Designing an antibody Fv against a Bacteroidota C-terminal sorting domain

This site asks a binder to cover exposed aromatic and aliphatic side chains while also accommodating the acids and arginines among them. Burying the first kind is generally favorable, but burying a charge without a partner is costly. The target is a secretion system C-terminal sorting domain-containing protein from Bacteroidota, possibly just one domain of it. All structures and effects on binding here are a model's estimates, not measurements.

Target sequence: MELKNTSTLTIHLEYIPESENALFDICDFNGRVLKTGEINISGITEIEVGEIPAGSYMIYILDGTLIERRRITI

Starting Fv: VH: EVQLVESGGGLVQPGGSLRLSCAASGYTFSDYDIHWVRQAPGKGLEWIGGIYIDDGLTIFSPKFKGRFTISADTSKNTAYLQMNSLRAEDTAVYYCARRDSRLIIDYWGQGTLVTVSS VL: DIQMTQSPSSLSASVGDRVTITCRASSSSLLLMVHWYQQKPGKAPKLLIYSATNLQSGVPSRFSGSRSGTDFTLTISSLQPEDFATYYCQQGYNILTFGQGTKVEIK

The two are predicted to dock like this:
Amino acid sequence: MELKNTSTLTIHLEYIPESENALFDICDFNGRVLKTGEINISGITEIEVGEIPAGSYMIYILDGTLIERRRITI
Amino acid sequence: EVQLVESGGGLVQPGGSLRLSCAASGYTFSDYDIHWVRQAPGKGLEWIGGIYIDDGLTIFSPKFKGRFTISADTSKNTAYLQMNSLRAEDTAVYYCARRDSRLIIDYWGQGTLVTVSS
Amino acid sequence: DIQMTQSPSSLSASVGDRVTITCRASSSSLLLMVHWYQQKPGKAPKLLIYSATNLQSGVPSRFSGSRSGTDFTLTISSLQPEDFATYYCQQGYNILTFGQGTKVEIK
Repeated sequence: MELKNTSTLTIHLEYIPESENALFDICDFNGRVLKTGEINISGITEIEVGEIPAGSYMIYILDGTLIERRRITI
Repeated sequence: EVQLVESGGGLVQPGGSLRLSCAASGYTFSDYDIHWVRQAPGKGLEWIGGIYIDDGLTIFSPKFKGRFTISADTSKNTAYLQMNSLRAEDTAVYYCARRDSRLIIDYWGQGTLVTVSS
Repeated sequence: DIQMTQSPSSLSASVGDRVTITCRASSSSLLLMVHWYQQKPGKAPKLLIYSATNLQSGVPSRFSGSRSGTDFTLTISSLQPEDFATYYCQQGYNILTFGQGTKVEIK
């Protein structure tokens, strides 16, 4: 049994928002939202993903009326 | 001109299988996703699932997981819906639709009728 | 898990009337956006409004969309005979969900 209770695994999402309230979701391919948060206006958003199992996921970004997706691997 | 043409519909007995095709033309196929949506007679629209053409990944409504699969052949600009273990309640018009980079379904085919009856 | 409750299920109105159709999303996700489709009998659906408020090219200006929180509204400012159709809201970027539809009958 592996325990991940002290590890911090972080990804850096590079996205320069056009609005101050851009948001992201990290989703699996069963439609579940695993993580949600705000896009940093600096253009670099640091996301803690240590509790997300290794694998492929999709990040969706909503920025005003703009939406995009990015494939990621954790 | 953008076209999506569904084919492969028809009459099938309960428990049977059927493969639908969605032939795309008039645009760069790999720039869009393909989704399948059905509509039973007199009923509303029901999303089945989709395929991300650029990386080949699929996602399904939980209702259809296990019985239906989606695939694509980028060399033929065609997506497929494989339906297995068909039941009477699967009788519907089946549409394919493309979804653009903004994640908006912007064009629909005209549909193909599948009738599941003994 | 996102549920869309569309209302009313049907309505009857006269030419020239203002018609409103509402979708409410039940969602814990902050990424919520809704699109509107029109479907005439025997035809495939057609995109009317995308991203809650944006009119699709070629759609008459009498159609408009608005949002208040998780409530999304489609408005037809002056109903025309050709607007006899069923209207659907749709939400989702990963799992797609359609409202159950609103049938608009003229007169």

Numbering is sequential along each chain. Binder residues are marked VH or VL, and unmarked residues belong to the target. Each variant is made from, and compared with, the best design so far, called the parent.

The target's strands present Leu23, Asp25, Cys27, Met58, Tyr60, Leu62, Ile67, Arg69 and Arg71, beside a loop running from Asp28 to Val33. In the starting model, VH Asp33, Asp54 and Asp55 pair with the two arginines, while the VL loops cover the area around Asp25 and Tyr60.

For the VH p.Tyr52Phe variant, the interface is predicted to bind better. In CDR-H2, the tyrosine packs against Met58 and Arg69 and hydrogen-bonds to Tyr60. Phenylalanine keeps the packing without that bond, and the pose shifts. VL Tyr93 reaches Val33, and VL Asn94 and Ile95 reach Phe29, while the bond from VH Lys65 to Asn30 and some CDR-L1 packing are lost. The gain may therefore come from how the whole Fv settles. This variant becomes the parent.

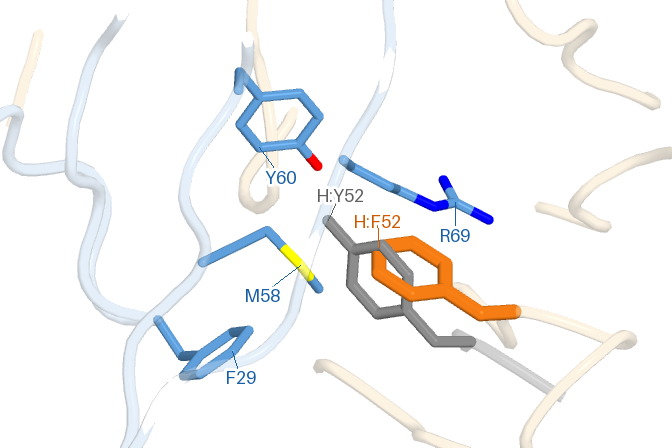
VH p.Tyr52Phe near target Phe29, Met58, Tyr60 and Arg69, with the old side chain gray, the new one orange and target residues blue. In every panel, a dashed line is a polar contact in that particular model; some don't hold up in repeat predictions, and the text doesn't count them.

VH p.Leu57Lys is probably a worse binder, according to the model. This CDR-H2 leucine lies against Phe29 and Arg71, whereas lysine keeps only Phe29. A positive charge is plausibly unwelcome beside the arginine, and a few new contacts elsewhere do not compensate. The leucine stays.

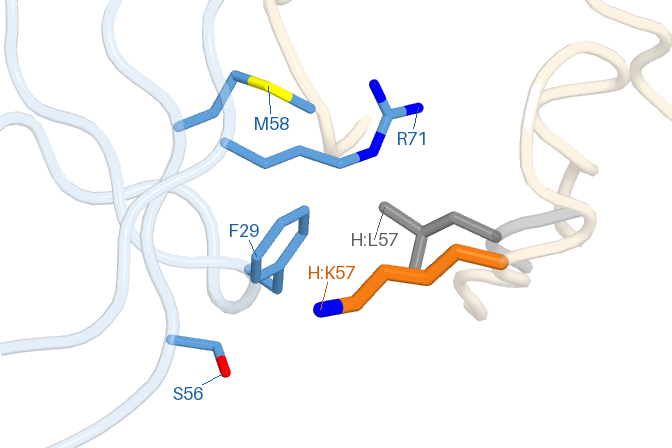
VH p.Leu57Lys with target Phe29, Met58 and Arg71.

The predicted change in binding for VL p.Leu32Gly + p.Ile95Val is an increase. Position 32 in CDR-L1 has no stable contact as either residue. In CDR-L3, the smaller valine still rests on Asn30 and Gly31 but gives up Phe29. These contacts do not explain the gain, and neither change can be credited alone. Both pass into the new parent.

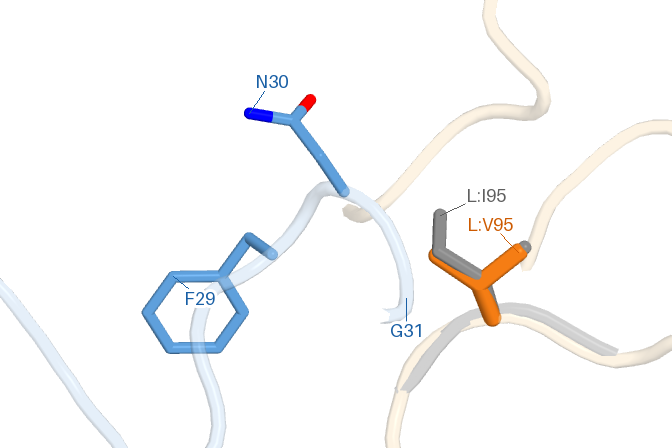
VL p.Ile95Val with target Phe29, Asn30 and Gly31.

Checked in silico, VL p.Tyr93Asn looks like a large downgrade. This CDR-L3 tyrosine hydrogen-bonds to Asp25 and packs against Asp25, Cys27, Val33 and Tyr60. Asparagine retains only Cys27 and Tyr60, presumably being too short to span the patch. VL Ser29 picks up a bond to Asp25 without rescuing the variant, and the parent stands.

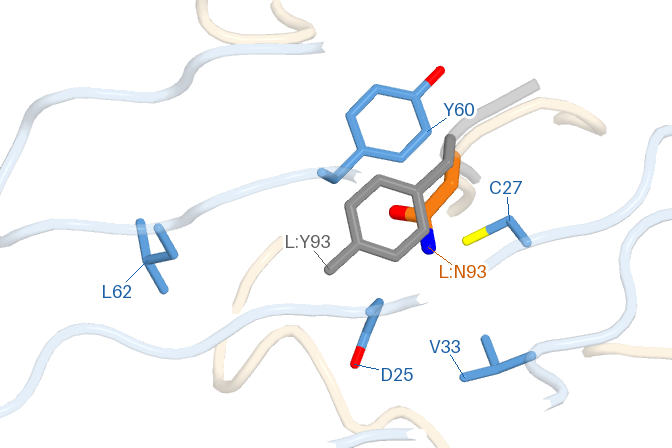
VL p.Tyr93Asn with target Asp25, Cys27, Val33 and Tyr60.

With VH p.Asp33Arg, the interface is expected to bind far worse. The CDR-H1 aspartate forms a salt bridge with Arg69, and the change puts a positive charge beside that arginine instead. A new hydrogen bond to Tyr60 appears to be poor compensation for turning attraction into repulsion. The aspartate is kept.

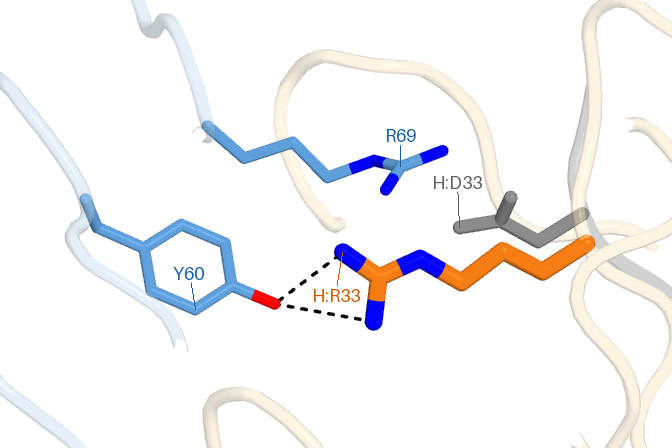
VH p.Asp33Arg with target Tyr60 and Arg69.

VH p.Ser101Asp is probably a neutral change in the model. Serine and aspartate alike only graze Ile67 from CDR-H3. The added acid finds no partner, which suggests that negative charge is of little use unless it reaches an arginine. The parent is unchanged.

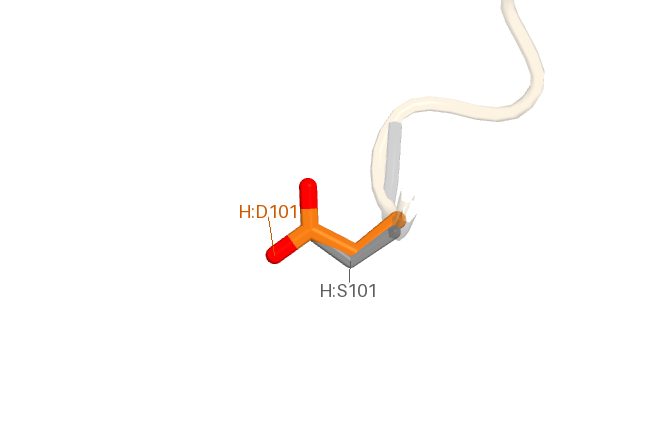
VH p.Ser101Asp, with no target residue near enough to be drawn.

For VL p.Leu31Pro, the computed change in binding is essentially none. The CDR-L1 leucine packs against Leu23, Asp25 and Leu62, while proline touches Val33 instead, and VL Ser29 loses its own contact there. The leucine's packing thus seems replaceable, but the parent is retained.

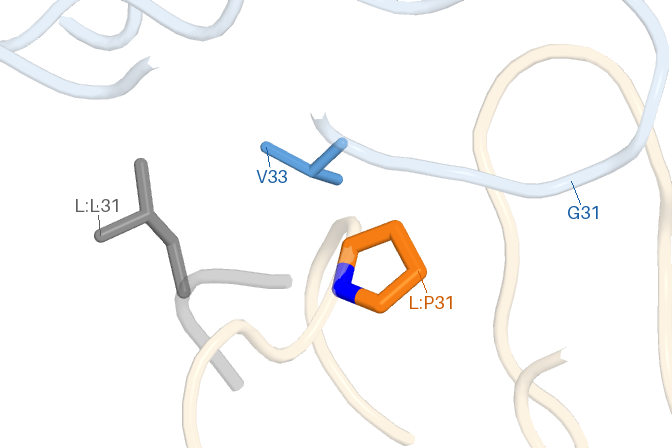
VL p.Leu31Pro with target Gly31 and Val33, the old binder overlaid on the new pose.

In silico, VH p.Ser101Met + VL p.Leu31Gln looks like a wash. Methionine, despite its length, merely brushes Ile67 as serine does. Glutamine holds on to Leu62 but loses Leu23 and Asp25, and its amide forms no hydrogen bond with the target. Both positions appear tolerant, although opposing effects could cancel. Neither change is kept.

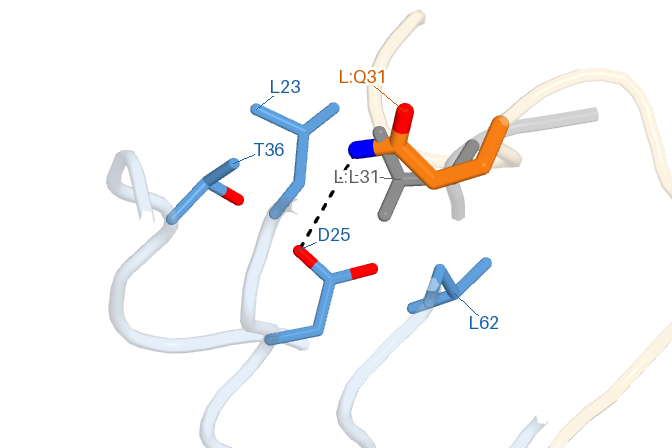
VL p.Leu31Gln with target Leu23, Asp25, Thr36 and Leu62.

The VL p.Tyr93Met variant is predicted to bind worse. Methionine packs against Cys27 and Tyr60 but loses Val33 and all contact with Asp25. A flexible hydrophobic chain can apparently do part of the ring's job, but it offers the acid no hydrogen-bond donor. The tyrosine remains.

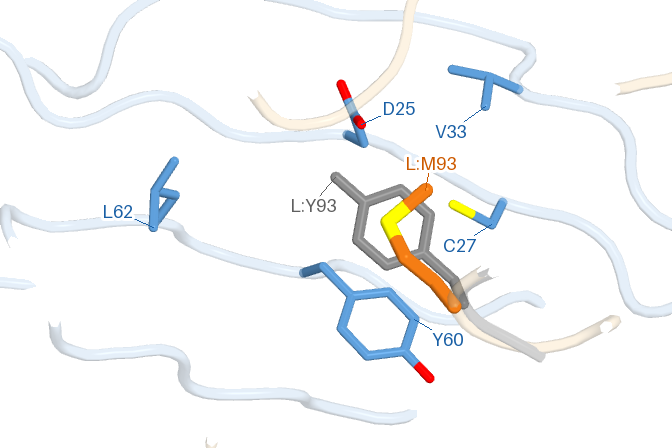
VL p.Tyr93Met with target Asp25, Cys27, Val33 and Tyr60.

The model marks VH p.Leu57Ile + p.Arg99Phe as probably a far worse binder. Isoleucine keeps Arg71 but loses Phe29, and VL Tyr93 slips off Val33. In CDR-H3, phenylalanine removes the positive charge that VH Arg99 holds near Arg69, but makes no lasting contact itself. Relieving that repulsion sounds attractive, yet the pair fails to benefit, and the loss cannot be assigned to either change. Both are dropped.

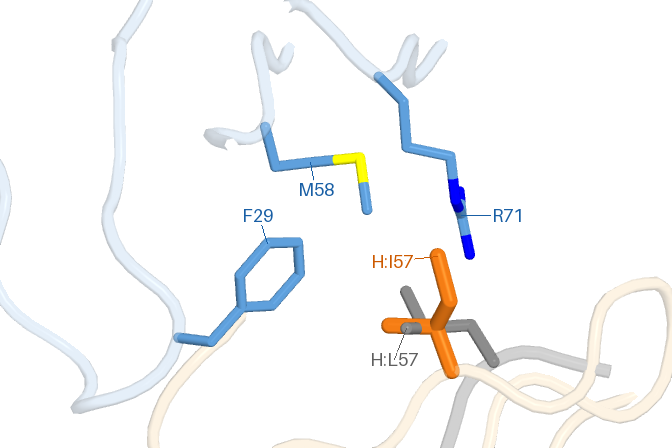
VH p.Leu57Ile with target Phe29, Met58 and Arg71.

The predicted change for VL p.Tyr93Phe is a large decrease in binding. Phenylalanine lacks only the hydroxyl that lets tyrosine bond to Asp25, so that group probably matters. However, the model cannot place this variant reliably, and its contacts are unknown. The parent stays.

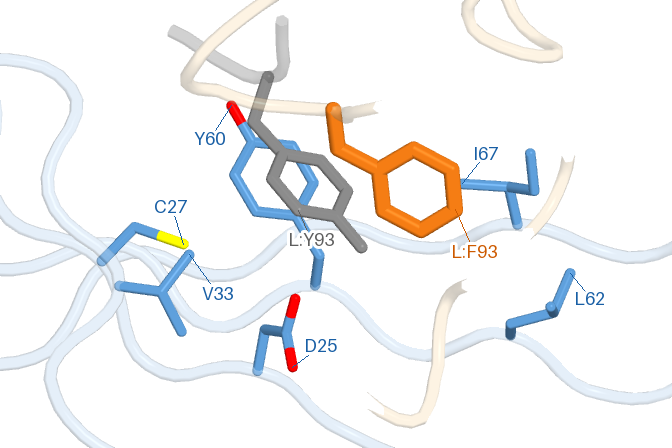
VL p.Tyr93Phe with target Asp25, Cys27, Val33 and Tyr60.

Computationally, VL p.Leu30Ala comes out about even. The CDR-L1 leucine only skims Asp25 and Val33, and alanine has no persistent contact. Its neighbor VL Leu31 loses Leu62 at no evident cost. This side chain seems peripheral, and the change is not adopted.

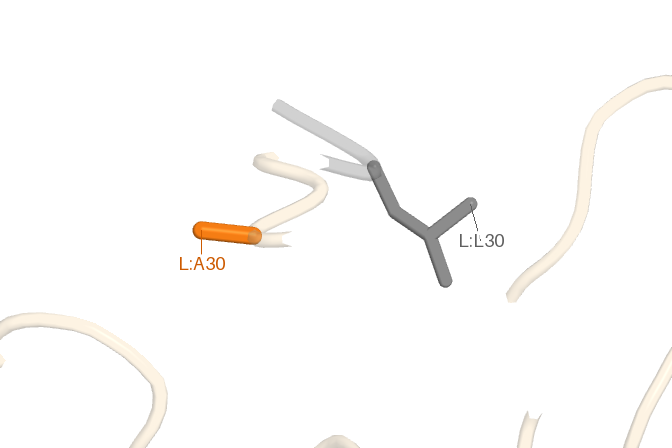
VL p.Leu30Ala, the old binder overlaid on the new pose, with no target residue near enough to be drawn.

For VL p.Tyr93Trp, the interface is modelled as binding far worse. Tryptophan still hydrogen-bonds to Asp25 and packs against Asp25, Cys27 and Tyr60, trading Val33 for Ile67. The contacts alone hardly explain so large a loss. A ring and a donor are apparently not enough, and their exact size and geometry may matter. Tyrosine is retained.

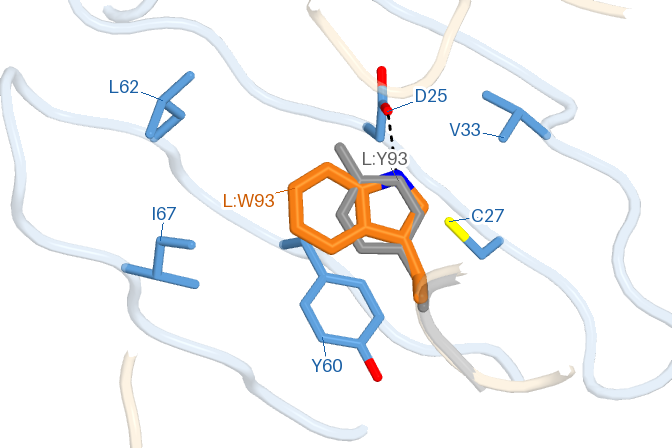
VL p.Tyr93Trp with target Asp25, Cys27, Val33, Tyr60 and Ile67.

VL p.Tyr93Asp is, by prediction, probably a much poorer binder. It places an acid beside Asp25, where the parent supplies a hydrogen bond. Packing shrinks to Tyr60, with a backbone hydrogen bond to the same residue. Repulsion and lost coverage likely both contribute, and the variant is set aside.

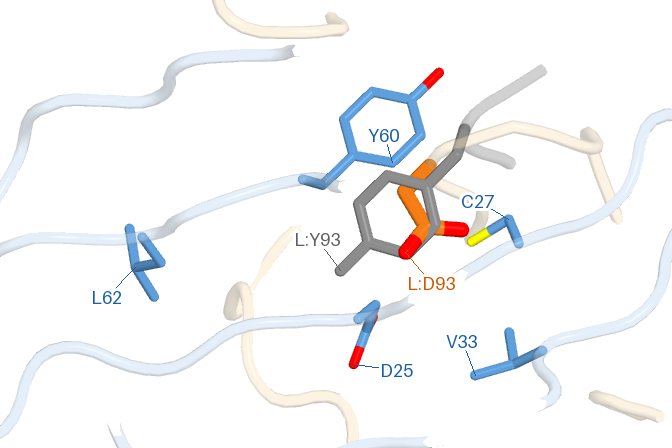
VL p.Tyr93Asp with target Asp25, Cys27, Val33 and Tyr60.

The computed effect of VH p.Leu103Phe is a large decrease in binding. Both residues pack from CDR-H3 against Tyr60 and Ile67, but the surroundings change. VH Asp33 loses its salt bridge to Arg69, which VH Asp55 picks up, while VH Phe52 leaves Met58 and VH Leu57 leaves Arg71. The bulkier ring may be wedging VH out of position. Leucine stays.

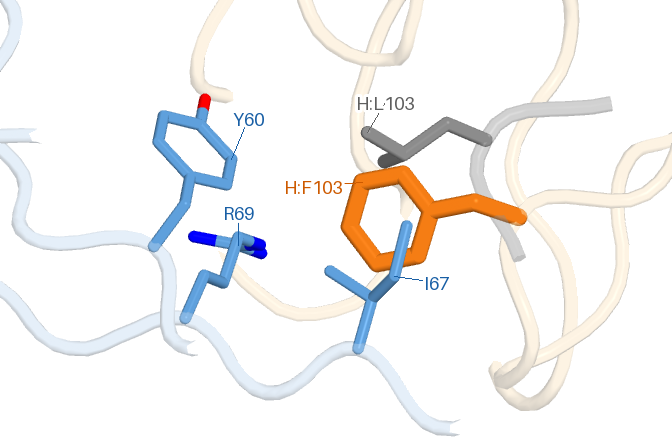
VH p.Leu103Phe with target Tyr60, Ile67 and Arg69.

Checked in silico, VL p.Tyr93Ser looks like a steep downgrade. Serine has a hydroxyl but presumably lacks the reach to deliver it to Asp25, and it touches only Tyr60. VL Leu30 gains contact with Asp25, while VL Asn94 loses Phe29. The parent is kept.

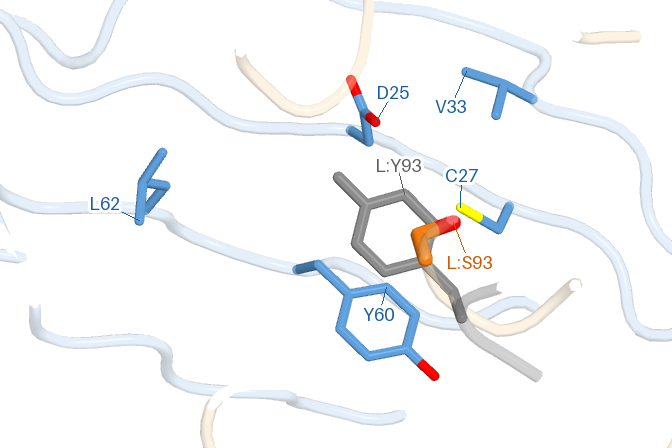
VL p.Tyr93Ser with target Asp25, Cys27, Val33 and Tyr60.

The VL p.Leu31His variant is predicted to bind better. Histidine preserves leucine's packing against Leu23 and Leu62 and turns the contact with Asp25 into a hydrogen bond. VL Met33 also comes to rest on Leu62. The imidazole seems to suit an acid flanked by leucines, doing both jobs where proline and glutamine do not. This variant becomes the parent.

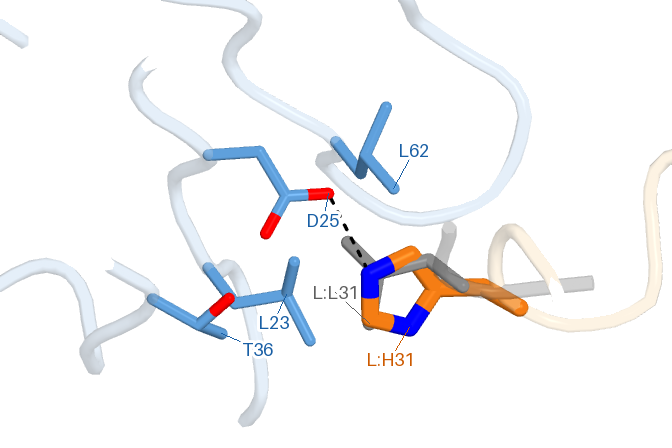
VL p.Leu31His with target Leu23, Asp25, Thr36 and Leu62.

VH p.Asp33Asn + VL p.Asn94His is computed to be probably a far worse binder. Neutralizing VH Asp33 removes its salt bridge with Arg69. In CDR-L3, histidine keeps the asparagine's packing on Phe29 and Tyr60 and its hydrogen bonds to Tyr60 and the Asp28 backbone, and adds Cys27 and Met58. Meanwhile, VH Asp55 switches from Arg71 to Arg69, and VH Phe52 and Leu57 lose packing. The missing acid is a plausible cause, given the result with arginine there, but the histidine could also be responsible. Neither change is kept.

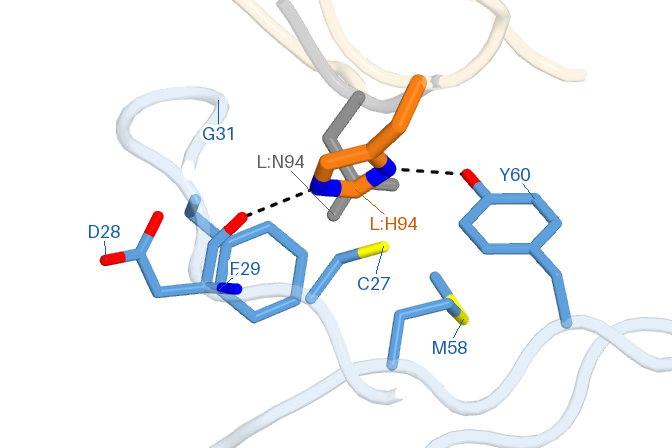
VL p.Asn94His with target Cys27, Asp28, Phe29, Met58 and Tyr60.

The best design overall carries VH p.Tyr52Phe + VL p.Leu31His + VL p.Leu32Gly + VL p.Ile95Val. It is predicted to bind far better than the starting Fv, and its interface is modelled with confidence.

Final Fv: VH: EVQLVESGGGLVQPGGSLRLSCAASGYTFSDYDIHWVRQAPGKGLEWIGGIFIDDGLTIFSPKFKGRFTISADTSKNTAYLQMNSLRAEDTAVYYCARRDSRLIIDYWGQGTLVTVSS VL: DIQMTQSPSSLSASVGDRVTITCRASSSSLHGMVHWYQQKPGKAPKLLIYSATNLQSGVPSRFSGSRSGTDFTLTISSLQPEDFATYYCQQGYNVLTFGQGTKVEIK

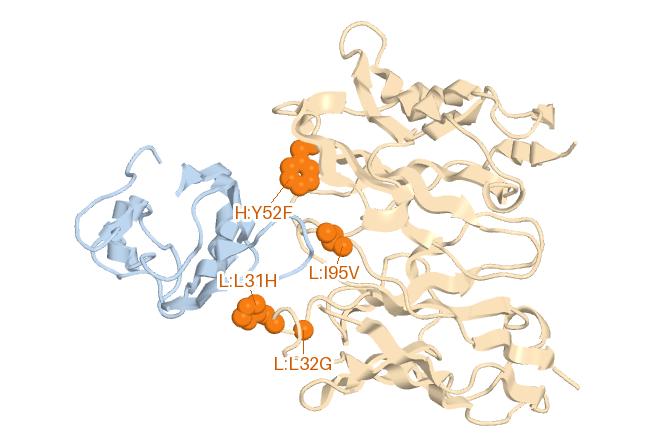
The final complex, with the target pale blue, the binder pale orange and side chains that differ from the start as orange spheres.

Around Asp25, the predictions favor side chains that pack and hydrogen-bond at once: tyrosine at VL 93 and histidine at VL 31. Every replacement tried for VL Tyr93 fares worse, including the other aromatics. Next to it, VL Asn94 bonds to Tyr60 and the Asp28 backbone, and VL Val95 rests on the target's loop. Around Arg69 and Arg71, the predictions favor acids, most clearly VH Asp33, since every variant that loses its salt bridge fares far worse. VH Asp54 and Asp55 also form salt bridges, as does VL Asp1 with Arg32, though none of these is tested directly.

For the hydrophobic surface, the predictions favor phenylalanine at VH 52 and leucine at VH 57 and VH 103, while VH 101 and VL 30 seem to matter little. They argue against new positive charge beside the arginines, an acid facing Asp25 and extra bulk at VH 103. They also caution against treating hydroxyls alike: removing one helps the modelled binding at VH 52, while at VL 93 it leaves no reliable pose.